The target is an ANTAR domain-containing protein from Pseudonocardiaceae.

Target sequence: MPNESSVNGYLDEVNAALAALTETLETESGDEELLDAVCAQAVRAIPDADLASVTAIHTGRPRTAASTDDRTEEIDRAQYALGDGPCLEAARSGEIVRLSMPAADQAWPDFAATARKLGVGSYLAAPLHIDETLSGALNLFGFGDHGFRDSDSELLKLYTTVVSSSLRAARRYRDTRRLVVQLEEAMRTRGVIEQAKGILMAVHKVSADDAFRLLVTESQHSNTKLHEVASHFVHSVVSGHENRLGAVESG

Starting nanobody, numbered sequentially along the chain: QVQLVESGGGLVQAGGSLRLSCAASRRISDDYAMAWFRQAPGKEREFVAKIRLNSGSTTYGDSVKGRFTISRDNAEYLVYLQMDSLKPEDTAVYYCAAGRLGSVRRYGRELDYWGQGTQVTVSS

Computed backbone of the complex, before any changes:
Amino acid sequence: MPNESSVNGYLDEVNAALAALTETLETESGDEELLDAVCAQAVRAIPDADLASVTAIHTGRPRTAASTDDRTEEIDRAQYALGDGPCLEAARSGEIVRLSMPAADQAWPDFAATARKLGVGSYLAAPLHIDETLSGALNLFGFGDHGFRDSDSELLKLYTTVVSSSLRAARRYRDTRRLVVQLEEAMRTRGVIEQAKGILMAVHKVSADDAFRLLVTESQHSNTKLHEVASHFVHSVVSGHENRLGAVESG
Amino acid sequence: QVQLVESGGGLVQAGGSLRLSCAASRRISDDYAMAWFRQAPGKEREFVAKIRLNSGSTTYGDSVKGRFTISRDNAEYLVYLQMDSLKPEDTAVYYCAAGRLGSVRRYGRELDYWGQGTQVTVSS
């Protein structure tokens, strides 16, 4: 009969792994740091795992996007070179792939040979589906030929379900933040144009529309972005320098 | 720096038992796993068992499952390998090792710390 303390210990490790991943999201880390955390926390969450990597597939081209060890990258590359292997099968099928070494020898002999050479005896992979541009697999590697337990597969399913949701949320958050930054920049740019218009209105006794046309004309003449023309003009006025836009034509 | 020292190896008859100990020179962080590996002459190093220090979770190689038990004693910074029902095939040098869980490695390191090994010989 399994020990309830052992089951609670596993659940505590999964909760700790998810909490650490949430912290990584809150520190506004880049995609690489997030995927590194996914790998690190997968090893912590899945008891029989020793090493991990993430295969990212972009427009049909697989690469190792994160790993806990160079050995996993070498094993991953053996699959990519052949265009076939258990991580690619997990991604393609949408199903978990769990391999003992005898099964791997039969299905993917080059993968199995590389894994054995590097001390890896057990393999477990789950698909990751983030969005239409990023999919792949989370790969787990075990020392020794234990084959991973059914409970490892179930924990991995839970982990990758939450990870996929978290990664989608992180990407949406970053896209939103990028949009907010772009909007703030556009608003700041608009602000300096309005300042320049106000000054030109006062200096030349023209309407806001006419002041705007003066800025546009100078922008076109100098092949300079409108907000840069406006910024330069405002700076020149504040510092007391004369400039073309501010010059009053004498009659 | 952590030094790992194995002890408890020796000669035993088939069917017998031995208990190996791995002593660490200082406390090892709970975010580590400690493991036993073995290597027989002319053979590749083989994973035997590991224990995670944070949870106590254990993993065994298929060839020793049911016969070997890995355990720890936090108060004495010790990890044990209880080896029961020993077979001549278990004859090897046994190494204790420790590695940090989930570390991201860009430089090709295997495990952080290794002991010098202790000989186990099982006679028929």

All structures here are computer models, and every effect on binding is a prediction drawn from them rather than a measurement.

The first mutant carries D112->N in the nanobody's CDR3, where the aspartate makes no lasting contact with the target. The substitution is expected to reduce affinity sharply relative to the starting design, which remains the template. No reliable binding pose emerges, and the contacts do not explain why.

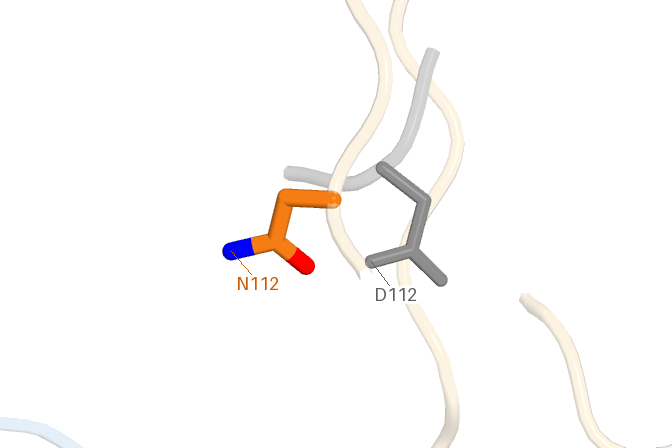
D112->N, with the old side chain gray and the new one orange; target residues, blue in these close-ups, are too distant to appear. Dashes in these pictures mark polar contacts in a single prediction; only those that persist from model to model count as bonds in the text.

D31->L/L111->E alters a CDR1 aspartate that grazes target R44 and a CDR3 leucine that grazes target F143. The pair is expected to reduce affinity greatly, and the complex cannot be modeled with confidence. A charge beside the aromatic ring may be unfavorable, although either substitution could be responsible.

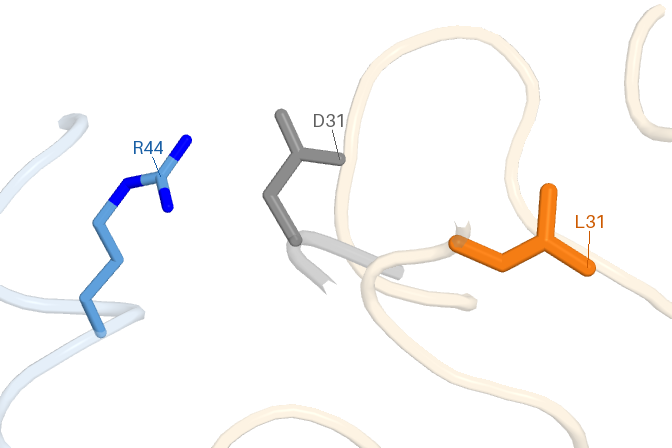
D31->L near target R44, with the mutant overlaid on the template's pose.

In CDR3, R105->L/E110->Y replaces an arginine that shares a backbone hydrogen bond with target T68, and a glutamate that rests against target R71 and hydrogen-bonds to it through the backbone. A large reduction in affinity is expected. With no dependable pose, one can only suggest that two bulky, uncharged side chains suit this highly charged patch poorly.

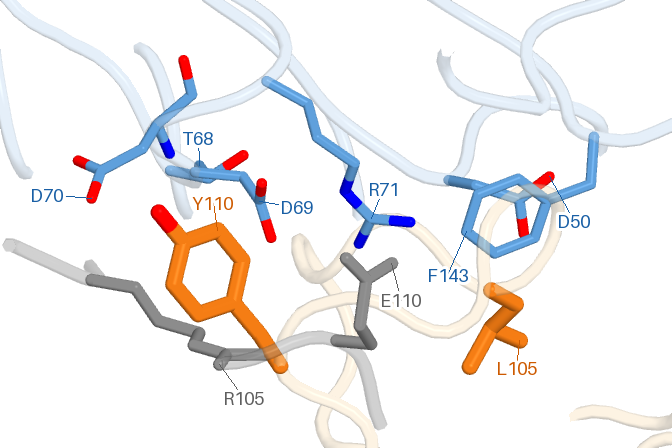
R105->L/E110->Y overlaid on the template's pose, near target D50, T68, D69, D70, R71 and F143.

R52->N/S55->G falls in CDR2. R52 hydrogen-bonds to the backbone of target V43, R44, I46, P47 and A49 and lies against R44 and P47, while S55 leans on target E13. This mutant is expected to reduce affinity severely and has no trustworthy pose. Asparagine is probably too short to reproduce the arginine's network, though the loss of the serine may contribute.

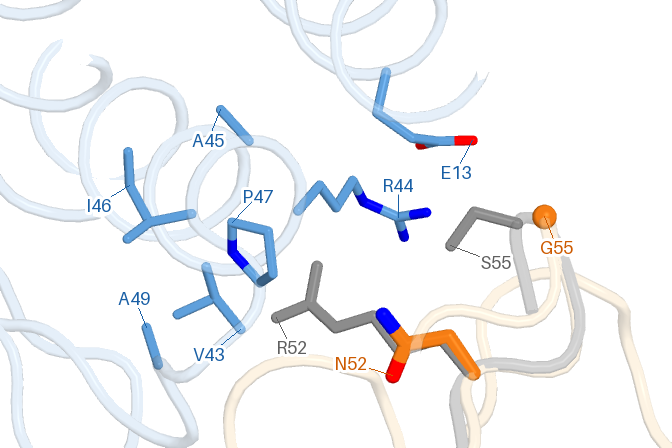
R52->N/S55->G overlaid on the template's pose, with target E13, V43 to P47 and A49.

R52->K/L101->P changes the same arginine together with a CDR3 leucine that packs against target R44 and bonds to it through the backbone. Affinity is expected to fall steeply, and the placement of the nanobody becomes uncertain. Lysine offers fewer hydrogen-bond donors than arginine and proline constrains the backbone, so both contacts with R44 may suffer.

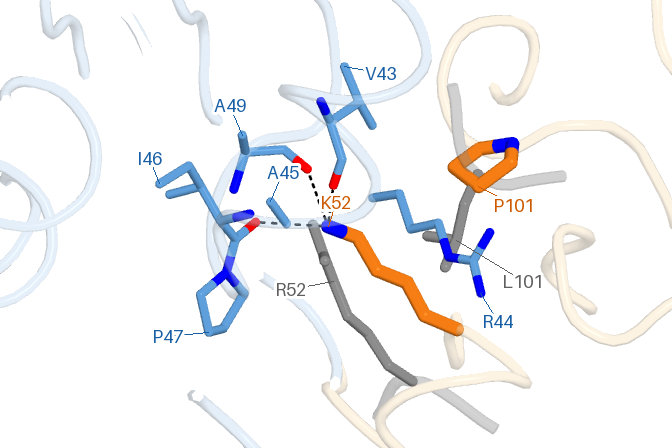
R52->K/L101->P beside target V43 to P47 and A49.

G102->Y adds an aromatic ring at a CDR3 position that only brushes the helical target residues A40 and V43. On its own, it is expected to reduce affinity drastically. No convincing complex forms, plausibly because the loop passes too close to the helix for a large side chain, or needs a conformation that favors glycine.

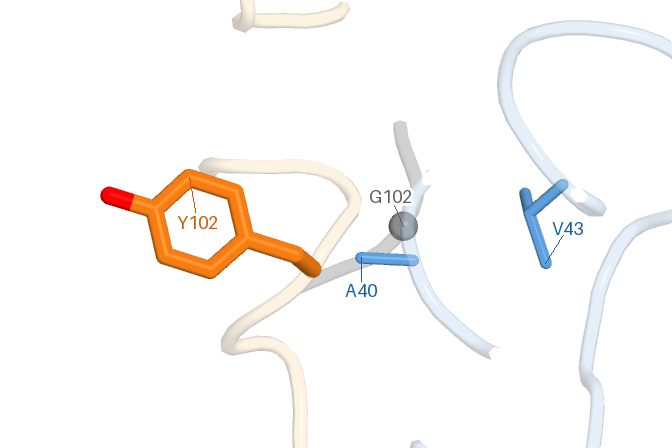
G102->Y next to target A40 and V43.

T58->N/G102->T combines a smaller replacement for that glycine with a change in CDR2, where the backbone of T58 hydrogen-bonds to target R149. The expected result is a large reduction in affinity, without a credible pose. Asparagine could in principle keep a backbone bond, which casts suspicion on position 102 without proving it responsible.

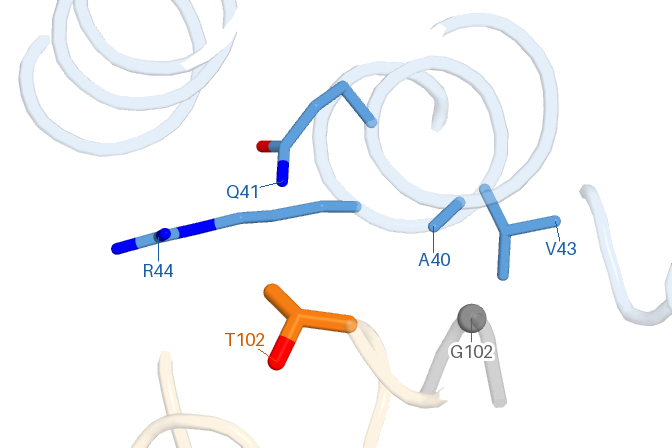
G102->T among target A40, Q41, V43 and R44.

L101->I/V104->T alters the leucine lying against target R44 and a CDR3 valine that packs against target D36. Together they are expected to enhance affinity greatly, and this mutant becomes the template. I101 keeps both the packing and the backbone bond to R44, while T104 lightly contacts target D36, A40 and T68. Isoleucine's branching may steady the loop, and a hydroxyl may be a better neighbor for aspartate, but the contacts reveal no clear gain from either.

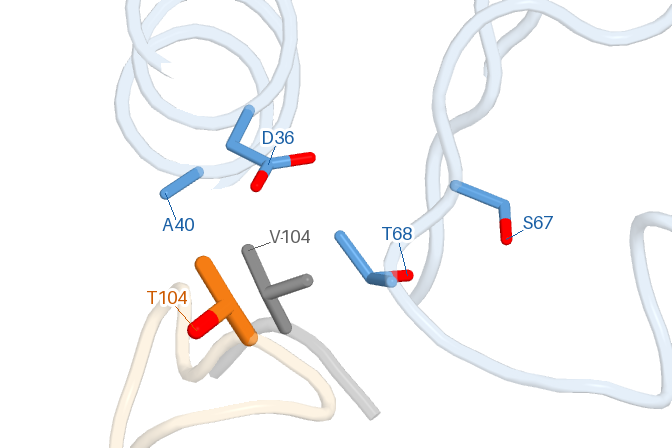
V104->T with target D36, A40, S67 and T68.

On the new template, N54->D/G102->T changes a CDR2 asparagine that hydrogen-bonds to target E13, along with the glycine that skims target A40, V43 and R44. The combination is expected to reduce affinity substantially and leaves the pose unresolved. Aspartate would likely repel E13, and threonine may crowd the helix.

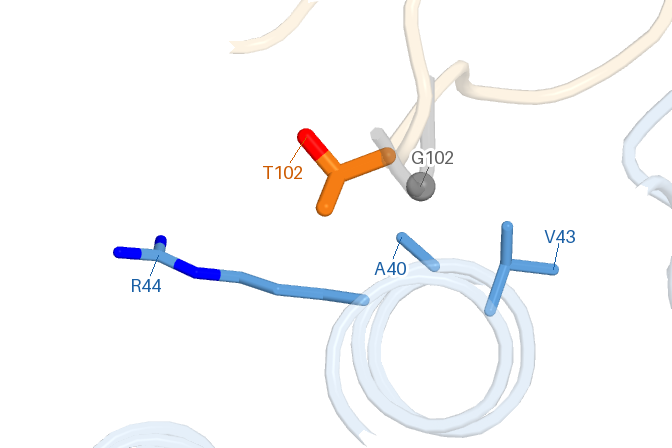
G102->T beside target A40, V43 and R44.

R52->S/G102->A shortens the arginine that binds the target backbone and gives the same glycine just a methyl group. Here too a major reduction in affinity is expected, and no pose is well supported. Serine probably cannot span the arginine's partners, so the result says little about whether alanine alone would fit.

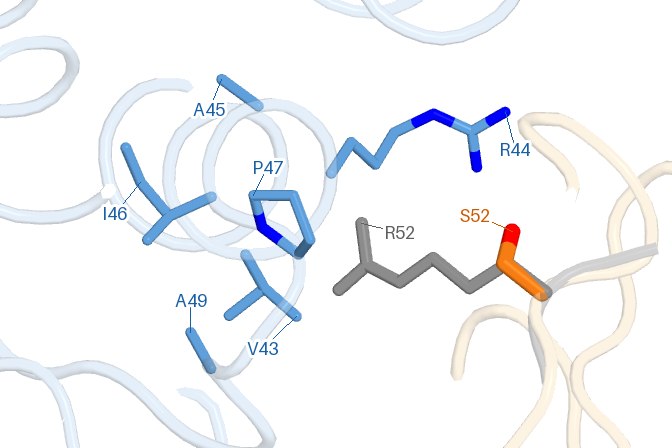
R52->S overlaid on the template's pose, near target V43 to P47 and A49.

S103->V replaces a CDR3 serine in glancing contact with target T68. It is expected to enhance affinity and is carried forward into the template. Valine lightly touches target A40 as well as T68, while a salt bridge between nanobody E110 and target R71 disappears. The extra nonpolar surface or a stiffer loop may account for the gain, though such faint contacts are weak evidence.

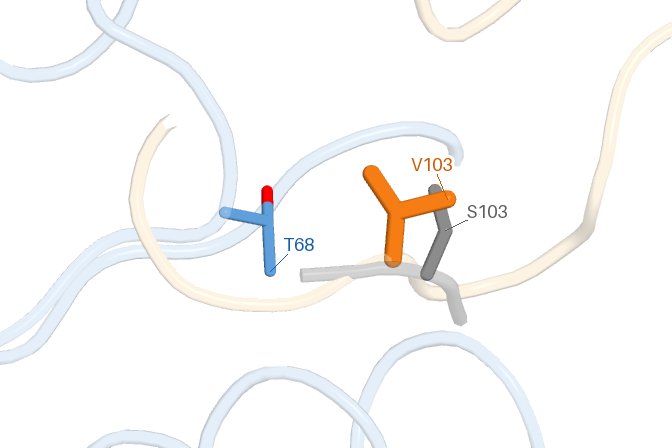
S103->V near target T68.

T58->S/R105->N changes the threonine whose backbone bonds to target R149 and an arginine that now only grazes target S67 and T68. Affinity is expected to drop by a wide margin, with no reliable pose. Removing a positive charge from this acidic neighborhood may be costly, but neither substitution is isolated.

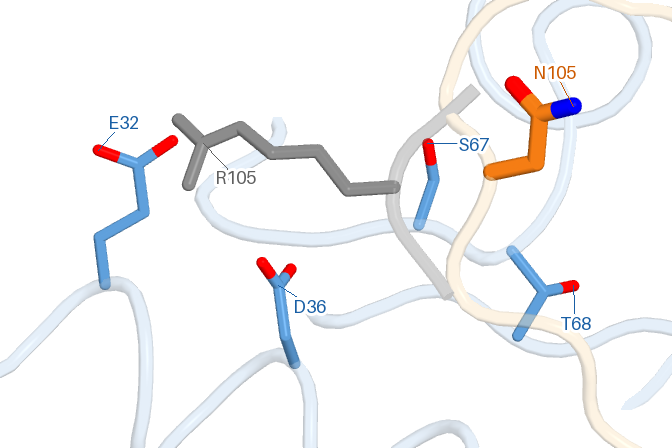
R105->N with target E32, D36, S67 and T68.

I101->L/V103->S restores two starting residues. In the template, I101 packs against target V43 and R44 and bonds to R44 through its backbone, and V103 brushes target A40 and T68. The reversal is expected to reduce affinity strongly. Leucine keeps the R44 contacts but loses V43, and serine loses A40, which suggests that the branched pair fits the helix better. Since T104 is still present, it seems insufficient alone to sustain the earlier gains.

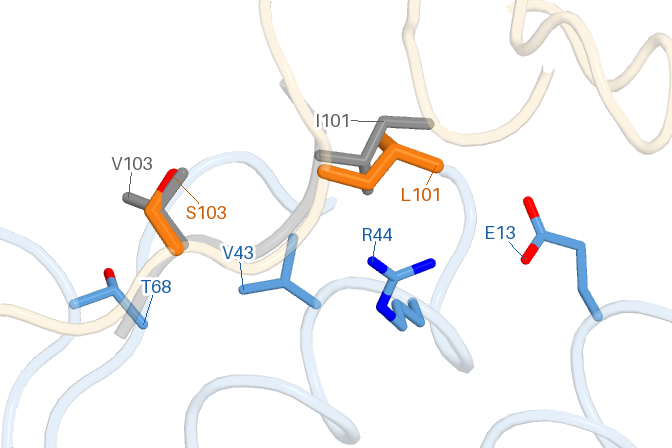
I101->L/V103->S with target E13, V43, R44 and T68.

R52->K, now made singly, replaces the arginine that rests on target P47 and bonds to the backbone from V43 to A49. It is expected to reduce affinity, so the template is unchanged. Lysine still bonds to V43, I46, P47 and A49, but loses the bond to R44 and the packing on P47. Nanobody K50 also loses its bond to P47, and new packing by nanobody K50, S57 and R105 apparently fails to compensate. Arginine's broad guanidinium group therefore seems to supply more than charge.

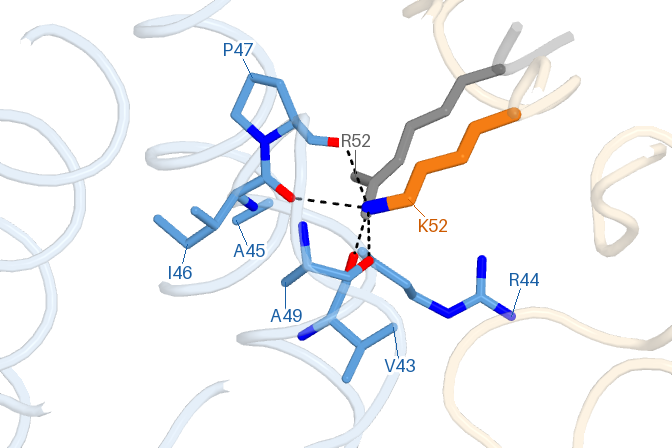
R52->K beside target V43 to P47 and A49.

E110->P/D112->N removes two acidic groups from CDR3. E110 packs against target F143 but lies near the similarly charged target D50, and D112 has no persistent partner. The pair is expected to enhance affinity and is adopted. P110 packs against target L51, while N112 remains out of contact. Relief of repulsion and a new nonpolar contact are plausible causes. D112->N alone was strongly unfavorable in the starting design, so its effect may depend on context, or the proline may outweigh it.

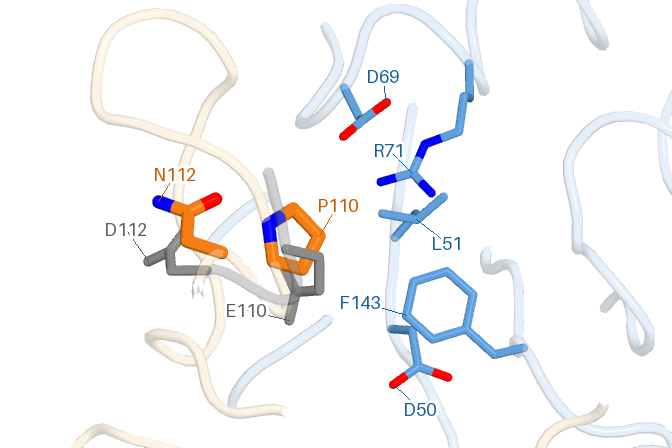
E110->P/D112->N with target D50, L51, D69, R71 and F143.

This mutant is the best design overall. It carries L101->I/S103->V/V104->T/E110->P/D112->N, has a confidently modeled interface, and is expected to enhance affinity greatly over the starting nanobody.

Final sequence: QVQLVESGGGLVQAGGSLRLSCAASRRISDDYAMAWFRQAPGKEREFVAKIRLNSGSTTYGDSVKGRFTISRDNAEYLVYLQMDSLKPEDTAVYYCAAGRIGVTRRYGRPLNYWGQGTQVTVSS

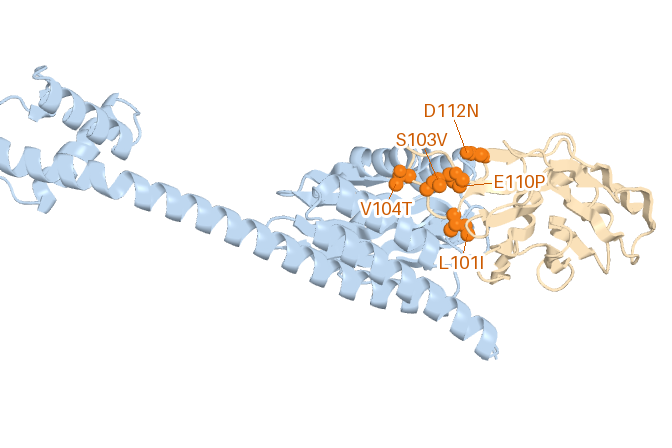
The final complex, with the target pale blue, the nanobody pale orange and the substituted side chains as orange spheres.

For this target, the predictions favor a CDR2 anchored by arginine at 52, bonded to the target backbone between V43 and A49, with K50 forming a salt bridge to target D50. Small polar residues flank this anchor: nanobody S55, T58 and T59 hydrogen-bond to target E13, R149 and D48, respectively. Nonpolar nanobody residues F37, F47 and L111 cover target F143.

In CDR3, the models prefer branched nonpolar residues at 101 and 103 around a glycine at 102, close to the helix bearing target A40, V43 and R44, with T104 against target D36. Basic residues complement the acidic surface nearby: nanobody R105 pairs with target D70 and E73, R106 with D36, and R109 with D69. Proline at 110 offers an uncharged contact with target L51.

The predictions argue most directly against replacing R52, even with lysine, and against bulk at 102. More tentatively, because the evidence comes from paired substitutions, they discourage removing the charge at 105 or placing acidic side chains beside target E13 or D50.